Nanobody changes against a Thermoprotei biotin attachment protein

The target is the biotin attachment protein from Thermoprotei, possibly one domain of it: MRSISLSEELWPRRGGWRGRVVSILKNPGDRVSMGEAVAEIEIEKAILVIESPFDGVVREVIAKPGSSVEPGSELMRVEVFGEDQDKGVGGQ

The starting nanobody, numbered sequentially along its chain, is: QVQLQESGGGLVQAGGSLRLSCAASGRTFSIQIMGWFRQAPGKEREFVAAVNRSGFTKYYADSVKGRFTISRDNAKNTVFLQMNSLKPEDTAVYYCAGDRSPNISLAADDYDYWGKGTQVTVSS

Predicted starting complex, target first:
């Protein structure tokens, strides 16, 4: 299972940002494709559109519309299709 | 030594669509962020949209969100701006911008590379 999070590189330069969840576009059980929009975050006067980096099924939605977020905030958890046990962990 | 060339501007009726393209040439491997700014007569250049190298991080100004879509084709070193549901207030010169920093900036002064601009005029 993988997280979709607001990792630091997604945030605008100059630090100190807080954002607001505008929308969460998926519910638990929804299928998601790579590149599909899953959330919208307002930071200043701009909207950050988060697209899924995975093909899978949303299993948990952590973030709520209207709530405050910051770098590192977790938005949702996805069960990724075709993801086997990581051979780098088990088979090195 | 990066050059940016915009195309696709023109005259369109309100409610119409245009697609802008910006092709990068030169040392394009240094470009992390590509984006669009616009400037109407008598106004400051304002942020429109930006996208990171992976294409999965996209920012839009509040005024264009839901109507404009930015996308990027790294194989062609090109960024696109699909502009739908155009309004007269979208009339401006649109500038392509590129930035070497991996983090998107909403401020024009932070961008390293600029195109010459393409005029978009939306009539009623």
């Amino acid at each position: 299972m993988r997280s979709i999070s607001l990792s630091e590189e997604l945030w605008p330069r100059r630090g100190g940002w807080r954002g607001r969840v505008v929308s969460i576009l998926k519910n638990p059980g929804d299928r998601v494709s790579m590149g599909e929009a899953v959330a919208e975050i307002e930071i200043e006067k701009a909207i950050l559109v988060i697209e899924s980096p995975f093909d899978g099924v949303v299993r948990e939605v952590i973030a709520k519309p209207g709530s405050s977020v910051e770098p590192g905030s977790e938005l949702m958890r996805v069960e990724v299709f075709g993801e086997d046990q990581d051979k780098g962990v088990g088979g090195q | 030594q990066v050059q940016l060339q915009e195309s696709g501007g023109g005259l369109v009726q309100a409610g119409g669509s245009l697609r802008l393209s910006c092709a990068a040439s030169g040392r394009t491997f240094s470009i992390q962020i590509m984006g669009w700014f616009r400037q109407a007569p008598g106004k400051e250049r304002e942020f429109v949209a930006a996208v990171n190298r992976s294409g999965f991080t996209k920012y839009y100004a509040d005024s264009v969100k839901g109507r404009f879509t930015i996308s990027r084709d790294n194989a062609k070193n090109t960024v696109f701006l699909q502009m739908n549901s155009l309004k007269p207030e979208d009339t401006a010169v649109y500038y392509c911008a590129g930035d070497r920093s991996p983090n998107i900036s909403l401020a024009a002064d932070d961008y390293d590379y600029w195109g010459k601009g393409t005029q978009v005029t939306v009539s009623s």

All structures and outcomes here are computed rather than measured, with each effect judged by comparing predicted interfaces.

The first design changes the binder's CDR3 with Ser101Gln, where serine rests against target Arg13. Predicted binding is about the same, so serine stays. Glutamine meets the same arginine, and its extra length seems to add little.

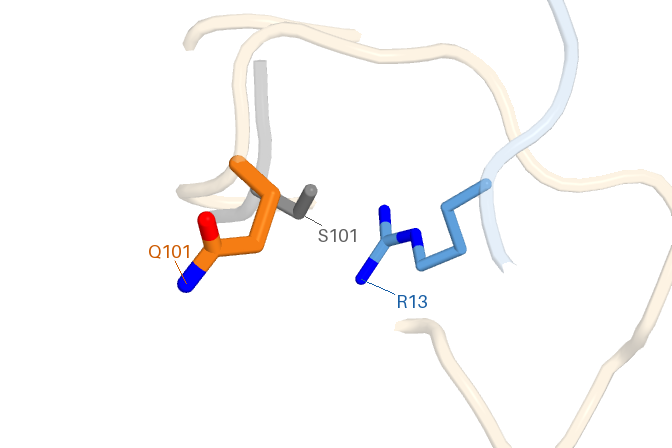
Ser101Gln beside target Arg13, with the old side chain gray, the new one orange and target residues blue. Only one of the repeated predictions is pictured each time, with dashes for its possible hydrogen bonds; the description keeps to bonds found in a majority of the models.

Next door, Pro102Phe replaces a proline that only grazes target Glu9. The calculation shows no real preference, and the starting design stands. Phenylalanine hardly reaches Glu9 either, suggesting that its ring finds no useful surface.

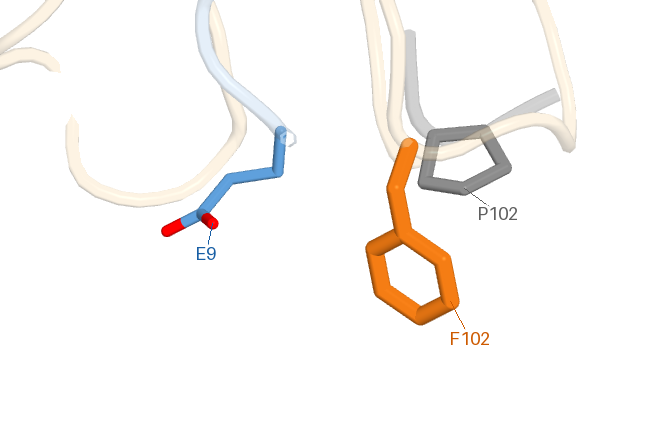
Pro102Phe near target Glu9.

Phe56Tyr and Asn103Ser come together. In CDR2, Phe56 lies against target Met34, Gly35 and Glu51, while Asn103 in CDR3 hydrogen-bonds to the target backbone at Glu9 and Trp11. Computed binding holds level, and neither is kept. Tyrosine makes only glancing contact, while Ser103 gains a backbone hydrogen bond with target Arg13, so a loss and a gain may cancel.

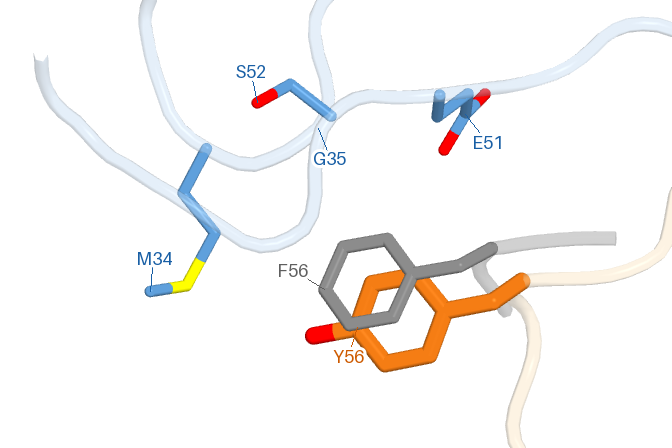
Phe56Tyr with target Met34, Gly35, Glu51 and Ser52.

The next design combines Thr57Val, Asn103Thr and Ala107Glu. Thr57 in CDR2 touches target Leu10, Asn103 bonds to the target backbone, and Ala107 in CDR3 brushes target Arg14. The combination is predicted to boost binding and becomes the best design so far. Val57 offers Leu10 a more hydrophobic partner, and Thr103 settles against target Pro12 and Arg13. That packing may outweigh placing Glu107 near the similarly charged target Glu44, though no change is isolated.

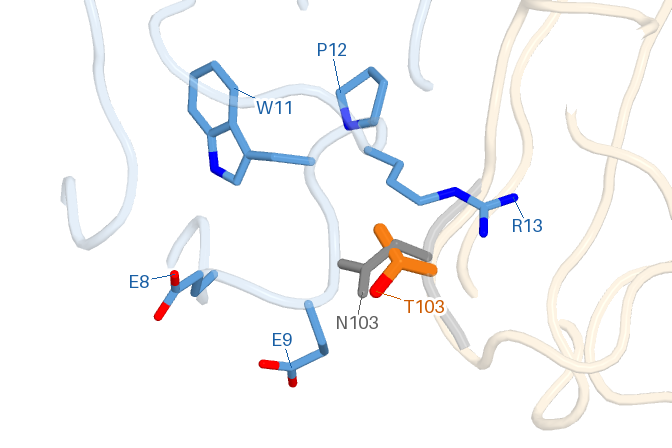
Asn103Thr with target Glu9, Trp11, Pro12 and Arg13.

On that background, Leu106Phe alters a CDR3 residue touching target Pro12 and Ala46. Predicted binding barely moves, so leucine remains. Phenylalanine has the same partners, suggesting that a ring alone adds little here.

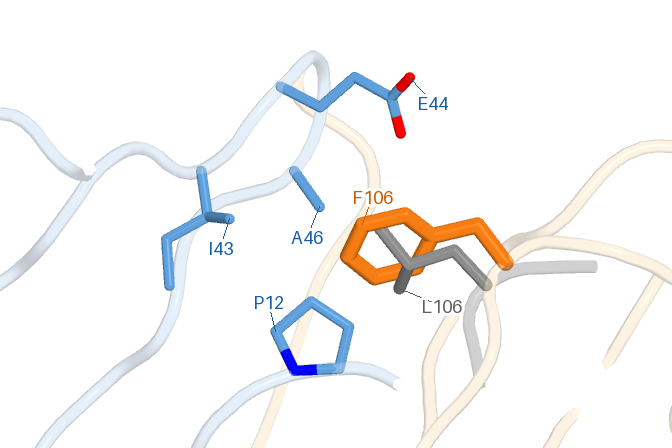
Leu106Phe among target Pro12, Ile43, Glu44 and Ala46.

Leu106Arg with Glu107Gln replaces that same leucine and the glutamate near target Glu44. Computed binding goes down, and both are dropped. Arg106 forms a salt bridge with Glu44 and Gln107 touches target Arg14, but position 106 leaves target Pro12 and Ala46, and binder Tyr59 loses its hydrogen bond to target Leu10. The new charge pair may not repay those losses.

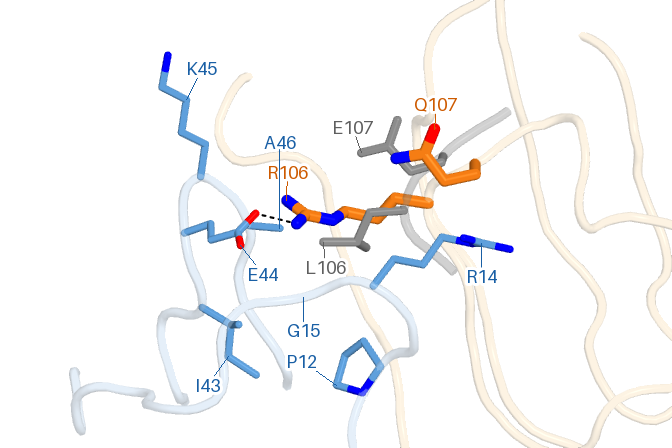
Leu106Arg and Glu107Gln with target Pro12, Arg14, Glu44 and Ala46.

Gly55Ala, Tyr59Leu and Ser101Tyr follow. Gly55 and Ser101 now only skim target Glu51 and Arg13, respectively. Tyr59 in CDR2 bonds to the backbone of target Leu10 and contacts target Pro12, Ile43 and Leu48. This set is favored by the calculation and carried forward. Leu59 sits against target Pro12, Ala46 and Leu48, Tyr101 leans on Arg13, and Ala55 stays peripheral. Binder Phe56 also gains a backbone hydrogen bond with Glu51, perhaps because the smaller leucine lets CDR2 seat better.

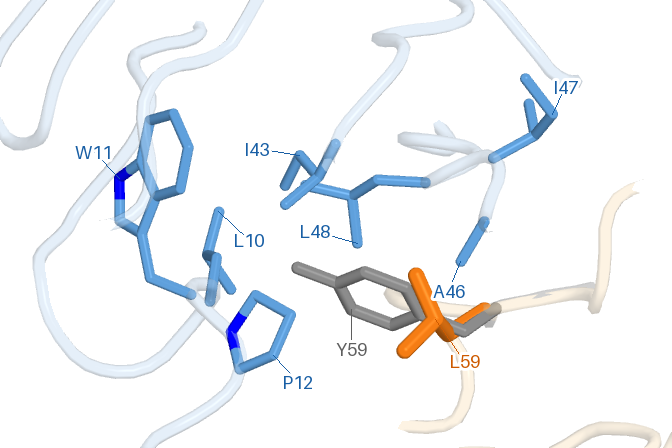
Tyr59Leu with target Leu10, Pro12, Ile43, Ala46 and Leu48.

Another design makes Phe56Trp, Leu106Met and Asp110Arg. Phe56 covers target Met34, Gly35 and Glu51 through Pro53, Leu106 now touches target Trp17, and Asp110 in CDR3 contacts target Arg13 and salt-bridges to Arg14. Together they are predicted to diminish binding and are discarded. Trp56 keeps most of its patch and Met106 meets target Ala46, but Arg110 has no stable partner, and binder Asp99, Tyr101 and Thr103 all lose hold of Arg13. Repulsion from the target's arginines is a plausible cause.

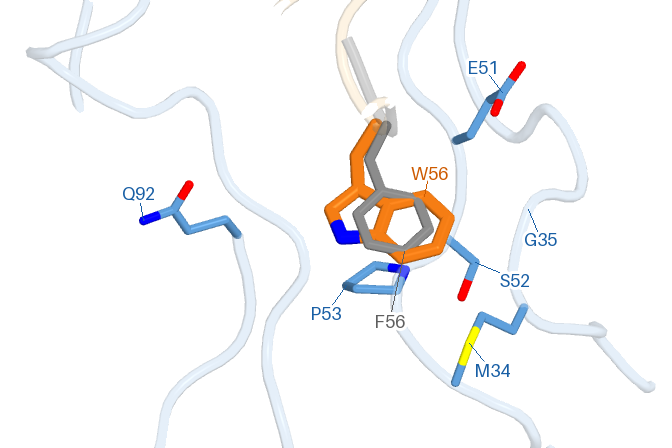
Phe56Trp with target Met34, Gly35, Glu51, Ser52 and Pro53.

Ala55Gly and Tyr101Asp change the alanine at the edge of target Glu51 and the tyrosine on target Arg13. Computed binding goes up, making this the best design so far. Asp101 keeps the Arg13 contact and adds a salt bridge, while binder Val57 gains target Leu48 and Ile50. Charge pairing is the likely explanation, although Gly55, still scarcely in contact, could help through backbone flexibility.

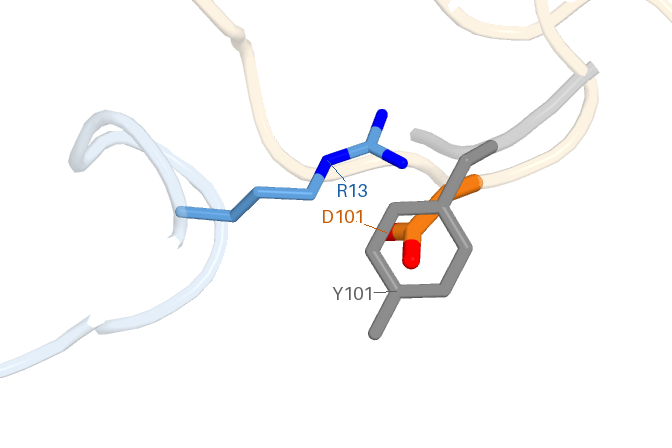
Tyr101Asp beside target Arg13.

Asp99Pro alone replaces another CDR3 aspartate salt-bridged to target Arg13. The calculation favors it, and proline is kept. Pro99 has no lasting target contact, and some packing elsewhere disappears, so the contacts do not explain the gain. Proline might stiffen the loop in a useful shape.

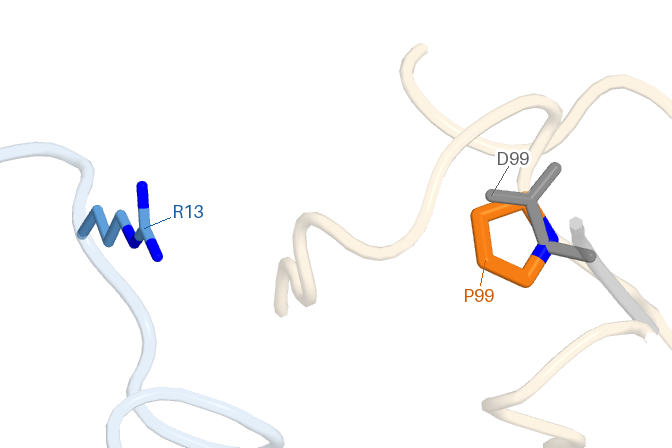
Asp99Pro near target Arg13.

Phe56Ile swaps out the ring spanning target Met34, Gly35 and Glu51 through Pro53. Computed binding goes down sharply, so phenylalanine stays. Isoleucine preserves the backbone bond to Glu51 but packs only against Pro53. Its smaller, branched side chain apparently cannot cover this patch.

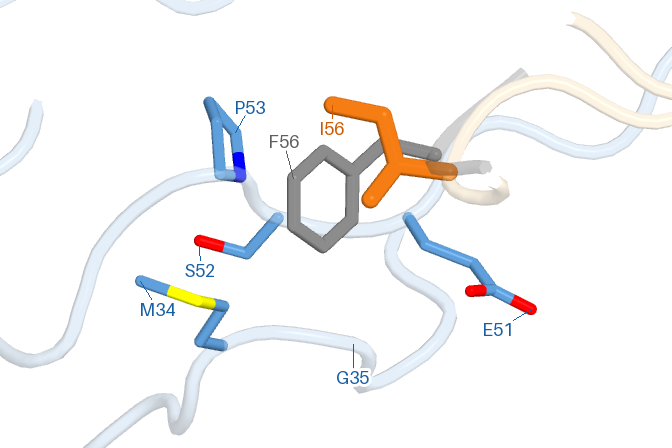
Phe56Ile with target Met34, Gly35, Glu51, Ser52 and Pro53.

Leu59Tyr restores the original residue where leucine touches target Ala46 and Leu48. It is strongly disfavored by the calculation and set aside. Tyrosine retains both partners and adds target Ile43 and Ile47, so the contacts alone give no reason. In this background, the larger ring may fit awkwardly.

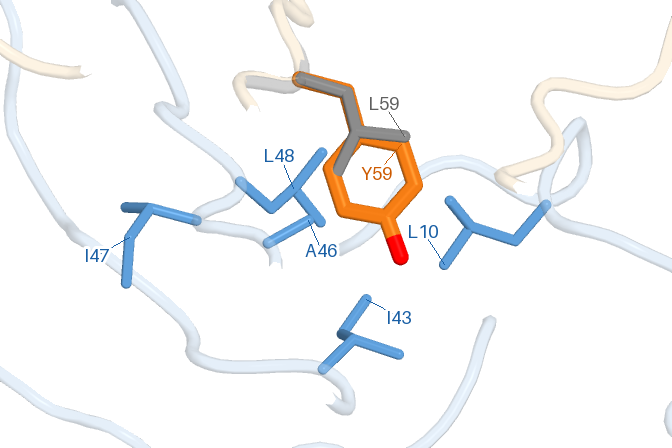
Leu59Tyr with target Leu10, Ile43, Ala46, Ile47 and Leu48.

Leu59Gly and Asp110Pro change that same leucine and the aspartate paired with target Arg14. The pair is predicted to diminish binding greatly, and neither is retained. No reliable bound arrangement emerges, so new contacts cannot be read. Lost hydrophobic packing, a lost salt bridge or a distorted loop could each contribute.

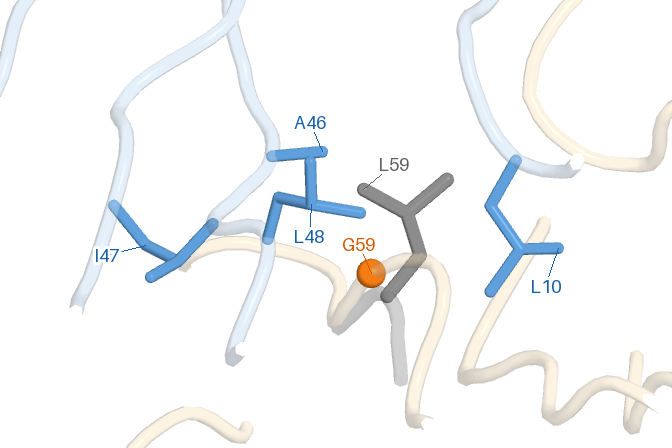
Leu59Gly laid onto the earlier design's pose, with target Leu10, Ala46, Ile47 and Leu48.

Leu106Tyr changes a leucine currently resting on target Pro12. Computed binding rises, giving a new best design so far. Tyrosine keeps Pro12 and both contacts and hydrogen-bonds to target Glu44, while binder Asp101 gains packing against target Arg13. Since phenylalanine was neutral, albeit in an earlier background, the hydroxyl probably matters.

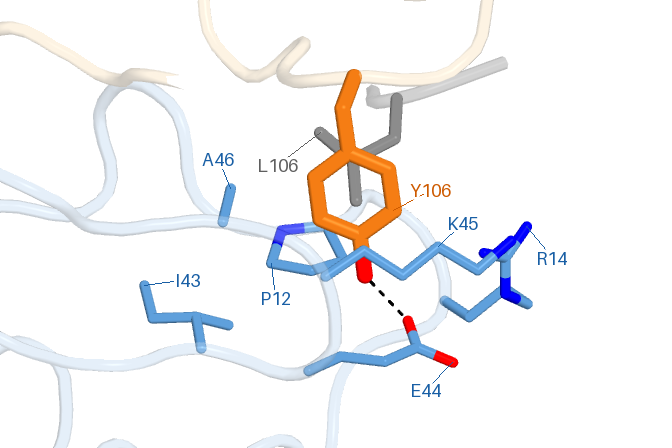
Leu106Tyr with target Pro12, Glu44 and their neighbors.

Asn52Arg, Ile104Glu and Tyr106Ile are tried together. Asn52 in CDR2 hydrogen-bonds to target Glu9, Ile104 in CDR3 lies on target Arg13, and Tyr106 spans target Pro12 and Glu44. The calculation heavily disfavors this design, and it is dropped. Arg52 salt-bridges to Glu9, but Glu104 shifts onto the hydrophobic target Leu10 and Ile106 nearly loses contact. Disrupted CDR3 packing probably outweighs the new bridge.

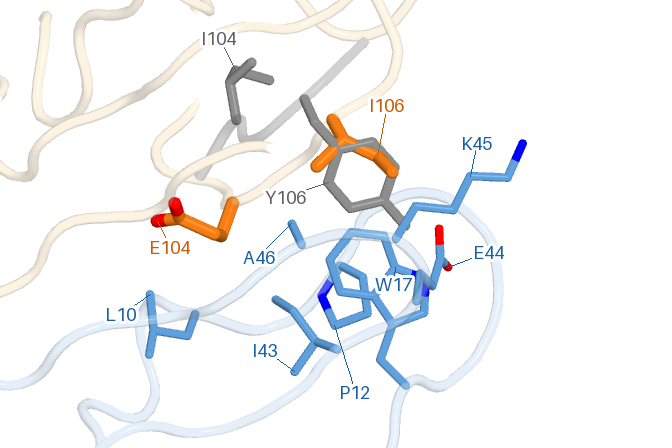
Tyr106Ile and Ile104Glu with target Leu10, Pro12, Glu44, Lys45 and Ala46.

Glu107Asp shortens a side chain that now forms a salt bridge with target Arg14. Predicted binding is essentially unchanged, and glutamate stays. Aspartate makes the same bridge, suggesting that either length serves.

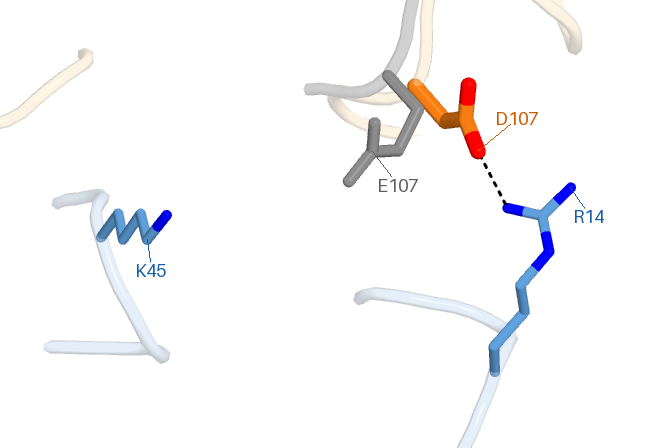
Glu107Asp with target Arg14 and Lys45.

The best design overall carries Thr57Val, Tyr59Leu, Asp99Pro, Ser101Asp, Asn103Thr, Leu106Tyr and Ala107Glu. It is predicted to bind far better than the start, with a confidently modelled interface.

Its sequence is: QVQLQESGGGLVQAGGSLRLSCAASGRTFSIQIMGWFRQAPGKEREFVAAVNRSGFVKLYADSVKGRFTISRDNAKNTVFLQMNSLKPEDTAVYYCAGPRDPTISYEADDYDYWGKGTQVTVSS

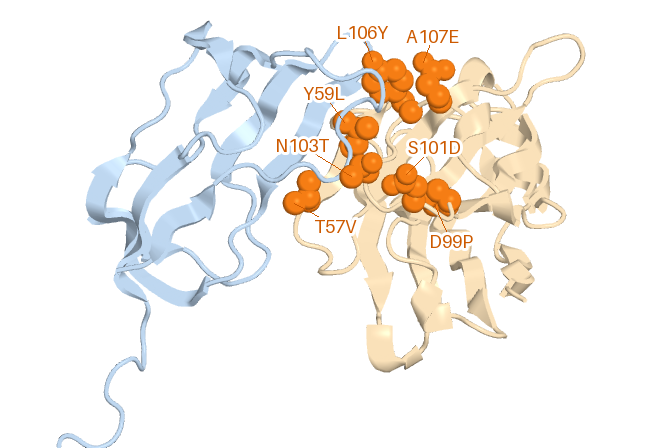
The final complex, with the target pale blue, the binder pale orange and side chains that differ from the start as orange spheres.

The predictions favor a binder whose residues 56, 58 and 60 pair backbone to backbone with the target strand at Glu51, Val49 and Ile47. Along that stretch they favor phenylalanine at 56 and compact hydrophobic side chains facing target Leu10 and Leu48, with firmer evidence for Leu59 than for Val57. Binder Lys58 and Lys65 pair with target Glu51 and Glu40, though neither is varied.

In CDR3, the favored pattern is acidic residues at 101 and 107 facing target Arg13 and Arg14, proline at 99, and tyrosine at 106 linking target Pro12 and Glu44. The predictions argue against isoleucine at 56 and a return to tyrosine at 59. Less directly, the combined changes warn against stripping the side chain from 59, putting arginine or proline at 110, and giving up packing at 104 or 106, even when a new salt bridge comes with it.